# Side-chain replacements in an antibody Fv modelled against a Bacteroides sorting domain

## The starting complex

The starting design was an antibody Fv set against a T9SS type A sorting domain-containing protein from Bacteroides. All structures and outcomes described here were computed, and none was tested in the laboratory.

Target sequence: MYYYHLQSYQTFNPAKGSTAINCYIPLETVNAYIQIYNTMGGMVLKLPIGTKGQNEIYVDTYKLPNGIYIYSLVTDGRLIDTKRMIIAN

Starting Fv: VH: QVQLQQSGAEVKKPGESLKISCEASGYTFTNYWIGWVRQMPGKGLEWMGIIYPGDSDTRYSPPFQGQVTITADRSITTAYLEWSSLKASDTAMYYCARTLLMLDPGFYFPWGQGTLVTVSS VL: DIQMTQSPDSLAVSLGERATINCESSQTLFSSSRDLNYLAWYQQKPGQPPKLLISWGDIRLSGVPDRFSGSGSGTSFTLTISSLQAEDVAVYYCQQAFTDVITFGQGTRLEIK

Predicted complex (target, then binder):
């Protein structure tokens, strides 16, 4: 049983961007990504995760319009989890 | 530009075989599911099944299991819907549609223009 | 399989008035772990393929007029057109994606009164 713990939250550190994503990547995982989509289903960012275990990934959202986005955790070619997030720059 | 281009209308007799096509362009074909939806004249939408061209994972709605075959050819970015023996009750419009998100077999955007299949004696 | 029931089967509404279409599922479409409702709304105009309007219960696709909105959660969902336009004459379908077997509602035909 895997516990991936995917979630996002607002940050207020200008050097790190406005949004962070937390996730846990099982130690046996070979490839992991966060994929971020706009409401048209277009992928606007694909963020590789190179570290196993607990991750905090800061998303550079300054170029993205404010609004609702869907993001997914993908490991080893499998869709693990999908959630909504709000980008408010 | 993401597009799904379906093959042209078909007029067939009961008992004949048929394979209709859905050619995808404008995106990475192997990363999204493609589903097939039937609409009988004057009726609603019926989900028939779906394929993930990346590994050919194929799932069918129970009424269509064993009634049709869904396939994909990655070399020409095309999905297919096939009957080995058509019935008059197969007369319908058939749509292919791509899933909204990669890997997620959920919602559909965009849709093909439809292929009208008419089966009559 | 999840049964999707729309109401009403048909509806006539005057131009500029509010139209409301309901969709009920036989089991929940809400994932508490993902905080998402696995429901979409489609519009199908005569002679055209369906067009996705609303995903995830309440997310309007870019390019869909803001008079369209989705609401509800769990087993009960609503599509609202706040000010009906002539071009909105269509059949509207809800669709669940909670299970591996996708199902649509039977459709609601919307006309100008």
């Amino acid at each position: 049983m895997y516990y991936y713990h995917l979630q996002s939250y607002q940050t207020f550190n200008p050097a790190k961007g406005s949004t962070a994503i937390n996730c846990y990547i099982p130690l046996e995982t070979v490839n992991a990504y966060i994929q971020i989509y706009n409401t048209m289903g277009g992928m606007v960012l694909k963020l590789p995760i190179g570290t196993k275990g607990q991750n905090e990934i800061y998303v550079d959202t300054y170029k993205l319009p404010n609004g609702i986005y869907i993001y997914s955790l993908v490991t080893d070619g499998r869709l693990i989890d999908t959630k909504r997030m709000i980008i408010a720059n | 530009q993401v597009q799904l281009q379906q093959s042209g209308a078909e007029v067939k007799k009961p008992g004949e075989s048929l394979k209709i096509s859905c050619e995808a362009s404008g995106y990475t074909f192997t990363n999204y599911w493609i589903g097939w939806v039937r609409q009988m004249p004057g009726k609603g939408l019926e989900w028939m099944g779906i394929i993930y061209p990346g590994d050919s994972d194929t799932r069918y709605s129970p009424p269509f299991q064993g009634q049709v075959t869904i396939t994909a050819d990655r070399s020409i970015t095309t999905a297919y819907l096939e009957w080995s023996s058509l019935k008059a009750s197969d007369t319908a419009m058939y749509y292919c549609a791509r899933t909204l998100l990669m890997l997620d077999p959920g919602f559909y955007f965009p849709w093909g223009q439809g292929t009208l299949v008419t089966v009559s004696s | 399989d999840i049964q999707m029931t729309q109401s009403p089967d048909s509806l006539a509404v005057s131009l500029g008035e509010r139209a409301t279409i309901n969709c009920e599922s036989s089991q929940t479409l809400f994932s508490s772990s993902r905080d998402l409702n696995y429901l979409a709304w489609y519009q199908q105009k005569p002679g055209q393929p369906p067009k996705l309007l609303i995903s995830w219960g309440d997310i309007r696709l870019s390019g869909v007029p803001d008079r369209f909105s989705g609401s509800g959660s769990g087993t009960s969902f609503t599509l609202t057109i706040s000010s009906l336009q002539a071009e909105d004459v269509a059949v509207y379908y809800c669709q669940q994606a909670f299970t591996d077997v996708i199902t649509f509602g039977q459709g609601t035909r919307l006309e100008i009164k």

Heavy- and light-chain residues carry the prefixes H: and L:, and target residues carry none. Numbering is sequential along each chain and follows no antibody scheme.

CDR-H3 lay across a largely hydrophobic surface, with H:L100 against G41, H:L101 and H:M102 against Y37, H:L103 on V74, H:D104 beside L79 and H:F109 on M40. CDR-L2 met M40 through L:L61 and L:S62, covered I70 with L:W56 and I68 with L:I59, and formed a salt bridge from L:D58 to R84. CDR-L1 reached the strand carrying D81 and T82. Each step was compared with the baseline, the best design up to that point.

## CDR-L1 and the strand from D81 to R84

Step 1 combined R to D at position L:34 with L to P at position L:36, and the design ranked lower. L:R34 had formed a salt bridge with D81 and a hydrogen bond to the I80 backbone, while L:L36 rested on T82. The variant could not be placed reliably. Aspartate may have been repelled by D81, and proline may have distorted the loop.

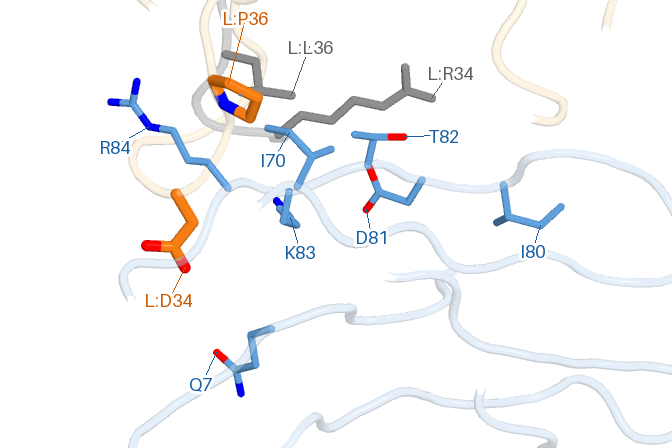
The replacements R to D at L:34 and L to P at L:36 near target D81 and T82, with old side chains gray, new ones orange and target residues blue. These views use one predicted model apiece and draw its polar contacts as dashes; the description keeps to bonds found in a majority of the models.

Step 2 introduced M to P at position H:102 and R to S at position L:34. Predicted affinity was far higher, and this design became the baseline. The proline stayed against Y37, though without methionine's backbone hydrogen bond or its contact with M43. The serine gave up arginine's bonds and only grazed D81, T82 and K83, but L:D35 gained a salt bridge with K83 and L:L36 extended its contact to K83 and R84. A smaller residue may have let CDR-L1 settle along the strand, and proline may have stiffened CDR-H3; their contributions could not be separated.

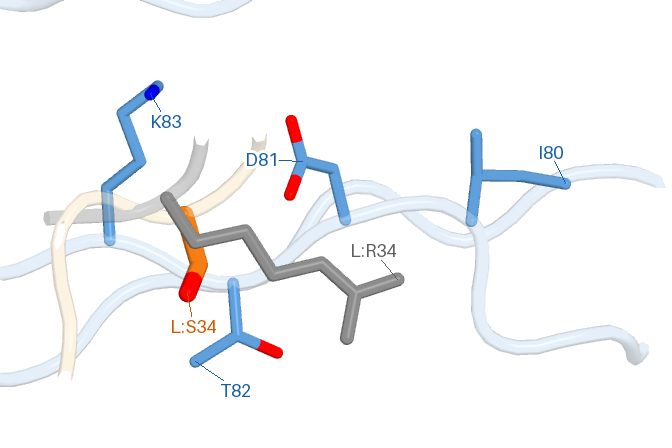
The replacement R to S at L:34, beside target I80, D81, T82 and K83.

Step 3, S to A at position L:34 with D to E at position L:35, was strongly disfavored by the calculation. Alanine brushed the strand much as serine had, but glutamate lost the salt bridge with K83. Since the charge was unchanged, the bridge seemed to depend on side-chain length or local loop shape.

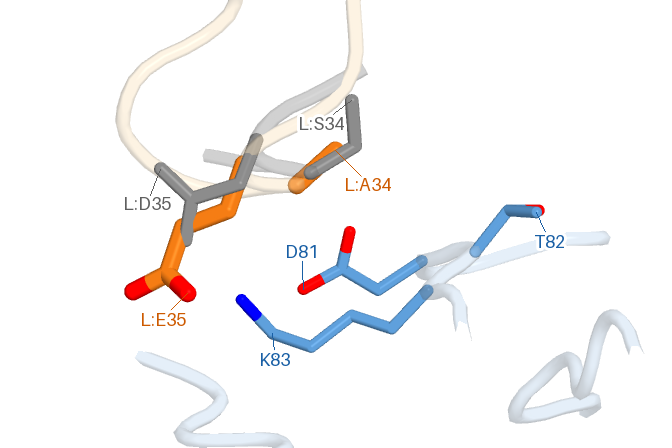
The replacements S to A at L:34 and D to E at L:35, with target D81, T82 and K83.

## The hydrophobic face and CDR-L2

In step 4, L to M at position H:103 and W to N at position L:56 gave a design expected to be a much weaker binder. The leucine had lain against V74 and L79, and the tryptophan against I70 and T82. No dependable binding mode emerged for the variant. A small, polar asparagine probably could not cover I70 as the indole ring had.

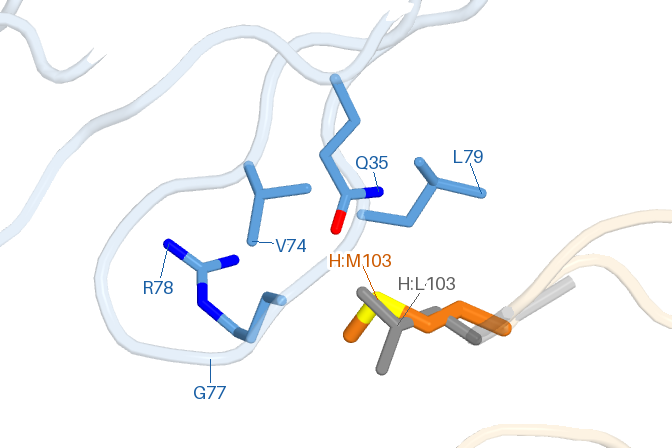
The replacement L to M at H:103, near target V74, G77 and L79.

Step 5 made the replacements L to I at position L:61 and S to R at position L:62, with a strongly negative predicted effect. Both positions touched M40 before and after, so the contacts did not explain the result.

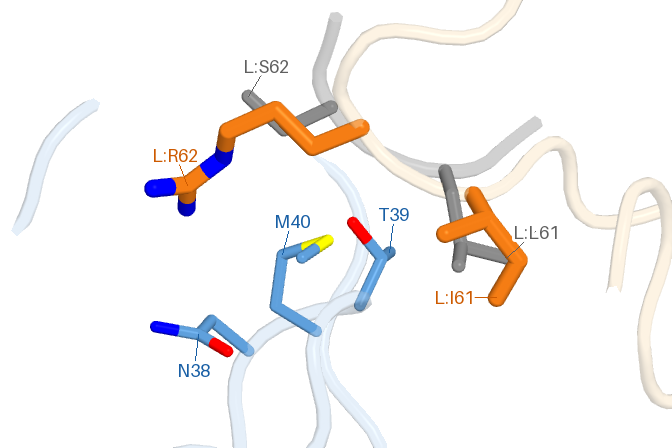
The replacements L to I at L:61 and S to R at L:62, beside target N38, T39 and M40.

## The rim and the loop from T39 to G41

Step 6 paired N to D at position H:31 with F to V at position L:98. The calculation favored it, and both replacements were carried forward. Neither position made steady contact with the target in either design, but H:Y32 gained a hydrogen bond to the backbone of G41. The benefit was presumably indirect, perhaps through a shift in CDR-H1.

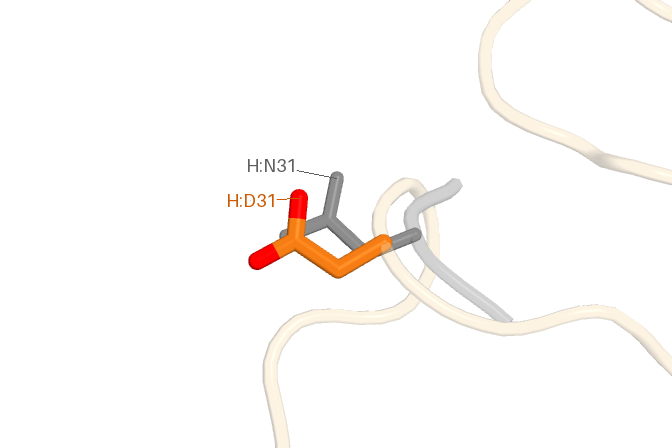
The replacement N to D at H:31, with no target residue near enough to be drawn.

With Y to K at position H:32 and I to M at position L:59, step 7 ranked far lower. Lysine kept a hydrogen bond to the G41 backbone, and methionine retained isoleucine's contacts with T39, I68 and R84 while also reaching I70. The contacts therefore offered no explanation, although both new side chains were more flexible and may have been costlier to hold in place.

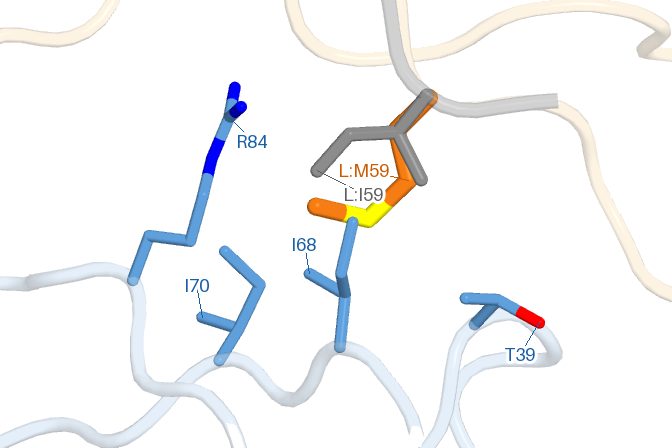
The replacement I to M at L:59, among target T39, I68, I70 and R84.

Step 8 consisted of R to G at position H:98 and S to A at position L:62, and predicted affinity was much lower. The arginine had only skimmed M40 and G41, and the serine had rested on M40. The variant's position on the target was uncertain. Glycine at the base of CDR-H3 may have loosened that loop, a cost that the arginine's faint target contacts would not reveal.

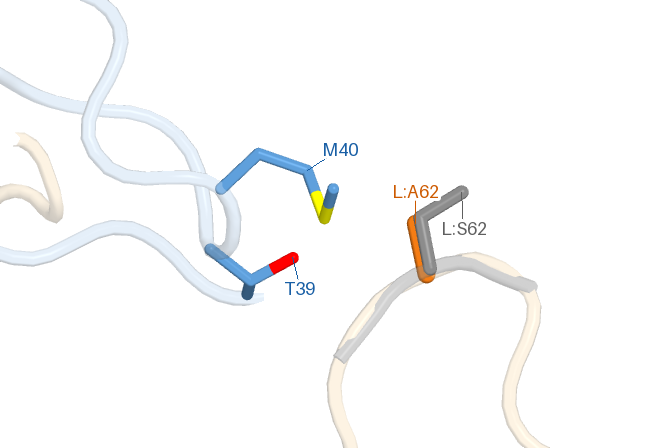
The replacement S to A at L:62 near target T39 and M40, with the variant laid onto the earlier design's pose.

## CDR-L1 around T82 and K83

Step 9, S to N at position L:33 and L to Y at position L:36, was heavily disfavored by the calculation. L:S33 had made a backbone hydrogen bond to K83, and L:L36 had lain along T82, K83 and R84. No trustworthy arrangement was found for the variant, possibly because the larger side chains crowded a loop that ran close to the strand.

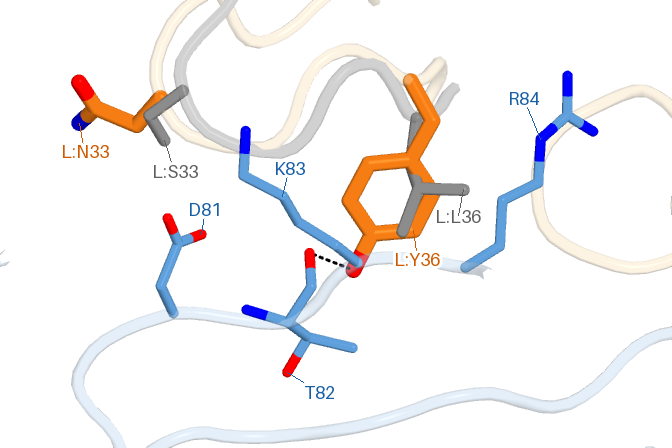
The replacements S to N at L:33 and L to Y at L:36, along target D81 to R84.

In step 10, L to S at position L:36 and S to G at position L:62 produced an expected binder far weaker than the baseline. The new serine kept only a faint contact with R84, and glycine scarcely reached T39 and M40. The L:D35 salt bridge with K83 and the H:Y32 hydrogen bond to G41 also disappeared, suggesting that trimming these side chains loosened the wider interface.

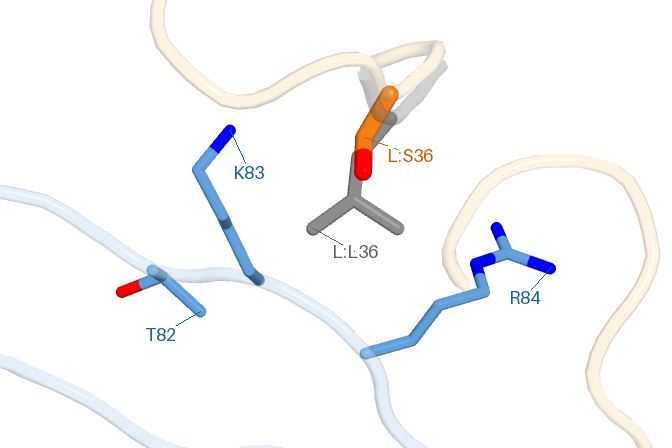
The replacement L to S at L:36, facing target T82, K83 and R84.

## The contacts with V74 and M40

Step 11 joined L to F at position H:103 to S to R at position L:62, and the predicted effect was sharply negative. The original residues had sat against V74 and M40, respectively, whereas the variant had no well-defined placement. Both replacements added bulk for which there may have been little room.

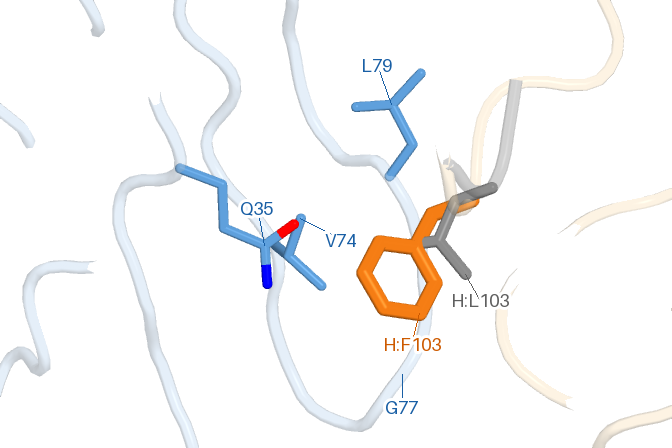
The replacement L to F at H:103, near target Q35, V74 and L79.

Step 12 tested L to M at position H:103 with L to E at position L:61 and ranked far lower. The two leucines had covered V74 and M40, and the new complex could not be modelled with certainty. Glutamate was probably a poor partner for the nonpolar M40. Methionine and phenylalanine had both appeared at H:103 only in disfavored designs, hinting that leucine's shape mattered, though neither was tried alone.

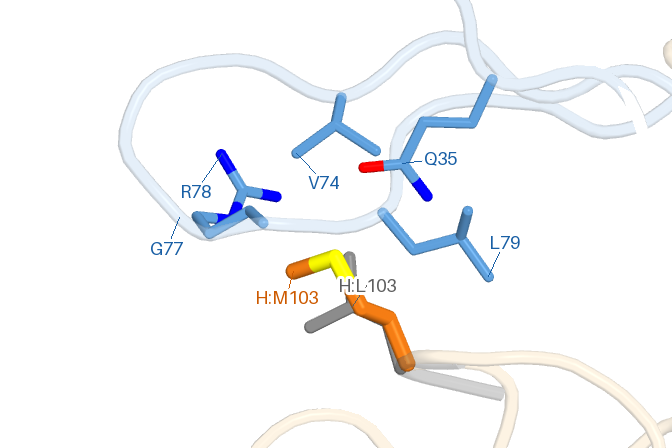
The replacement L to M at H:103, with target V74, R78 and L79.

## Outlying positions and CDR-L1

Step 13 brought Y to F at position H:108 and V to P at position L:101. Predicted affinity was higher, and this design became the baseline. Neither site touched the target consistently before or after, so direct contacts did not account for the gain. Removing a hydroxyl from CDR-H3 or restraining CDR-L3 with proline may have helped to support the binding loops.

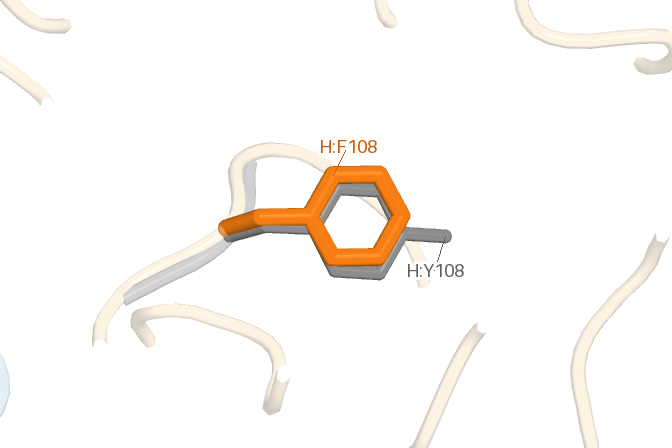
The replacement Y to F at H:108, with no target residue close enough to be shown.

Step 14, G to D at position H:54 with L to P at position L:36, was strongly disfavored by the calculation. H:54 remained without a steady target contact. Proline only brushed T82 and K83 and no longer reached R84, so the loss of leucine's nonpolar surface was a plausible cause, although an effect on CDR-H2 could not be excluded.

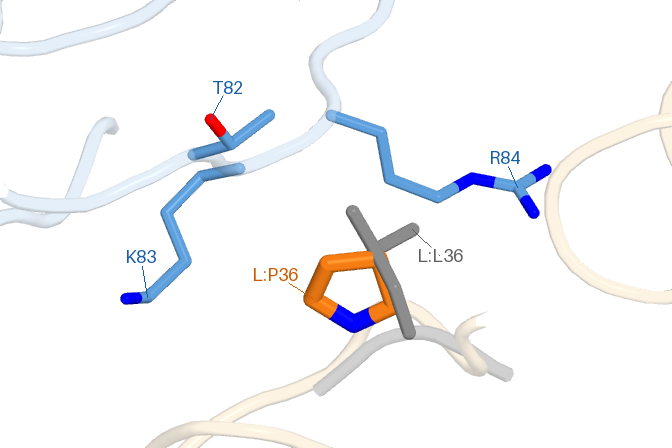
The replacement L to P at L:36, beside target T82, K83 and R84.

For step 15, S to G at position L:34 and L to I at position L:36, the predicted effect was negative. Glycine touched the strand lightly, as serine had, while isoleucine kept T82 but lost K83 and R84. The L:D35 salt bridge was also lost, and a new contact between H:L101 and G41 evidently did not compensate. Isoleucine branches nearer the backbone than leucine, which may have limited its reach along the strand.

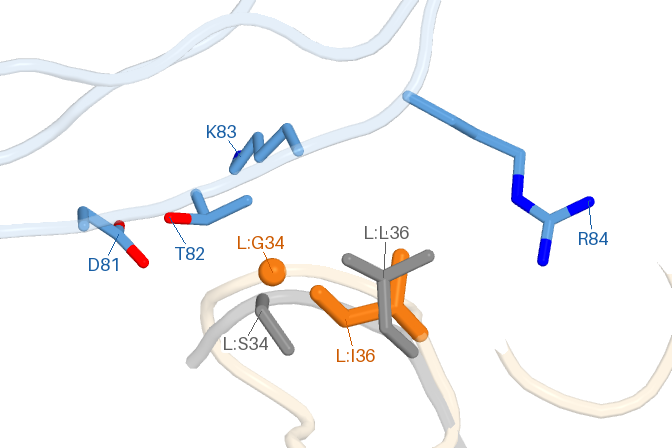
The replacements S to G at L:34 and L to I at L:36, along target D81 to R84.

## CDR-H3 beside Y37 and G41

Step 16 combined P to M at position H:102 with W to E at position L:56, and the design was expected to bind much more weakly. Proline had rested on Y37 and tryptophan on I70, but the variant found no reliable position. Because methionine had been compatible with binding in the starting model, suspicion fell more on the glutamate, which replaced an aromatic cover for I70 with a charge.

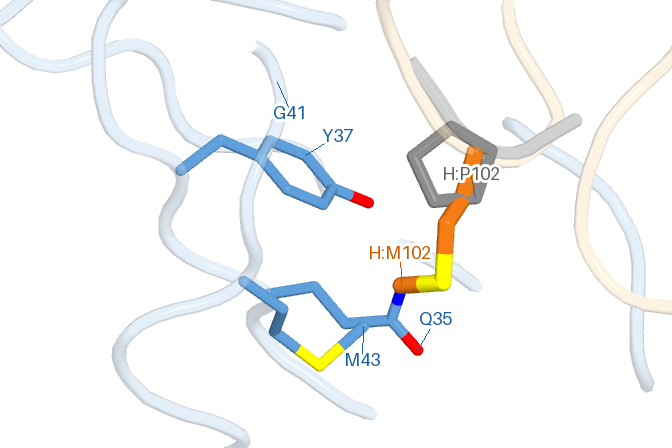
The replacement P to M at H:102 near target Y37, G41 and M43, with the variant laid onto the earlier design's pose.

Step 17 made the replacements L to R at position H:100 and S to L at position L:34, and it ranked far lower. H:L100 had lain against M40 and G41, while L:S34 had just grazed the strand. The variant's binding mode was unresolved. Arginine may have put a charge against a nonpolar patch, and leucine may have pushed CDR-L1 away from K83.

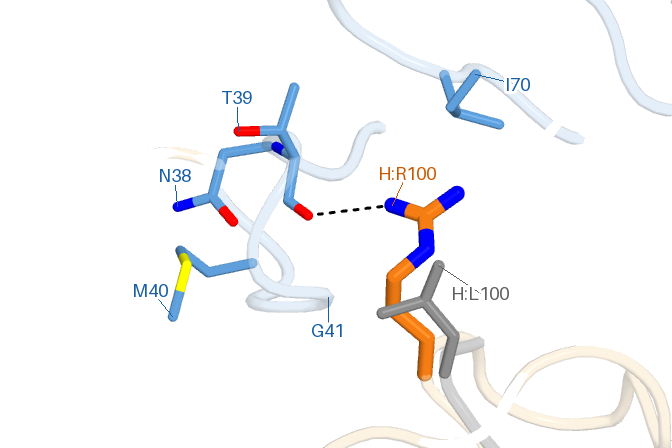
The replacement L to R at H:100, near target T39, M40 and G41.

## The resulting interface

The best design was that of step 13, which ranked far higher than the start and had a confidently predicted interface. It carried H:D31, H:P102, H:F108, L:S34, L:V98 and L:P101.

Final Fv: VH: QVQLQQSGAEVKKPGESLKISCEASGYTFTDYWIGWVRQMPGKGLEWMGIIYPGDSDTRYSPPFQGQVTITADRSITTAYLEWSSLKASDTAMYYCARTLLPLDPGFFFPWGQGTLVTVSS VL: DIQMTQSPDSLAVSLGERATINCESSQTLFSSSSDLNYLAWYQQKPGQPPKLLISWGDIRLSGVPDRFSGSGSGTSFTLTISSLQAEDVAVYYCQQAVTDPITFGQGTRLEIK

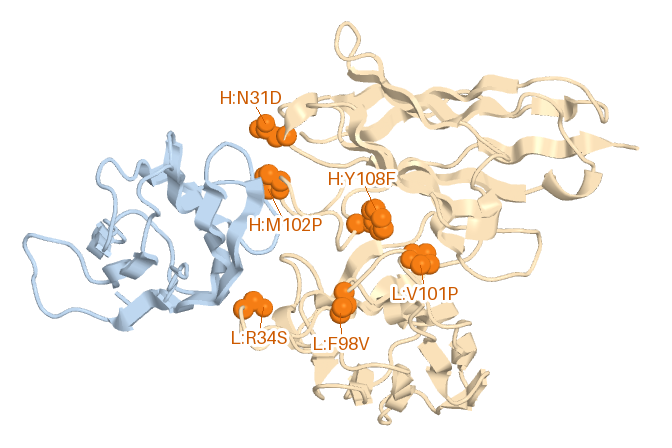
The whole final complex, with the target pale blue, the binder pale orange and the side chains that differ from the start as orange spheres.

Because replacements always came in pairs, preferences at single positions remained inferences. Over the hydrophobic face, the predictions favored closely fitting nonpolar side chains: H:L100, H:F109 and L:L61 around M40, H:L101 and H:P102 at Y37, H:L103 at V74 and L79, L:W56 over I70, and L:I59 between T39, I68 and R84. L:S62 beside M40 and H:Y32 at the G41 backbone completed this surface.

Along the strand from D81 to R84, they favored serines at L:33 and L:34, a leucine at L:36, and aspartates at L:35 and L:58 to pair with K83 and R84. Further gains came from positions without steady target contact.

The predictions argued against polar or charged replacements at L:56, L:61 and H:100, added bulk in CDR-L1 or at L:62, and glycine at the base of CDR-H3. Even conservative exchanges at L:35, L:36 and H:103 appeared only in lower-ranking designs, suggesting that this target called for the right length and branching as well as the right charge or hydrophobicity.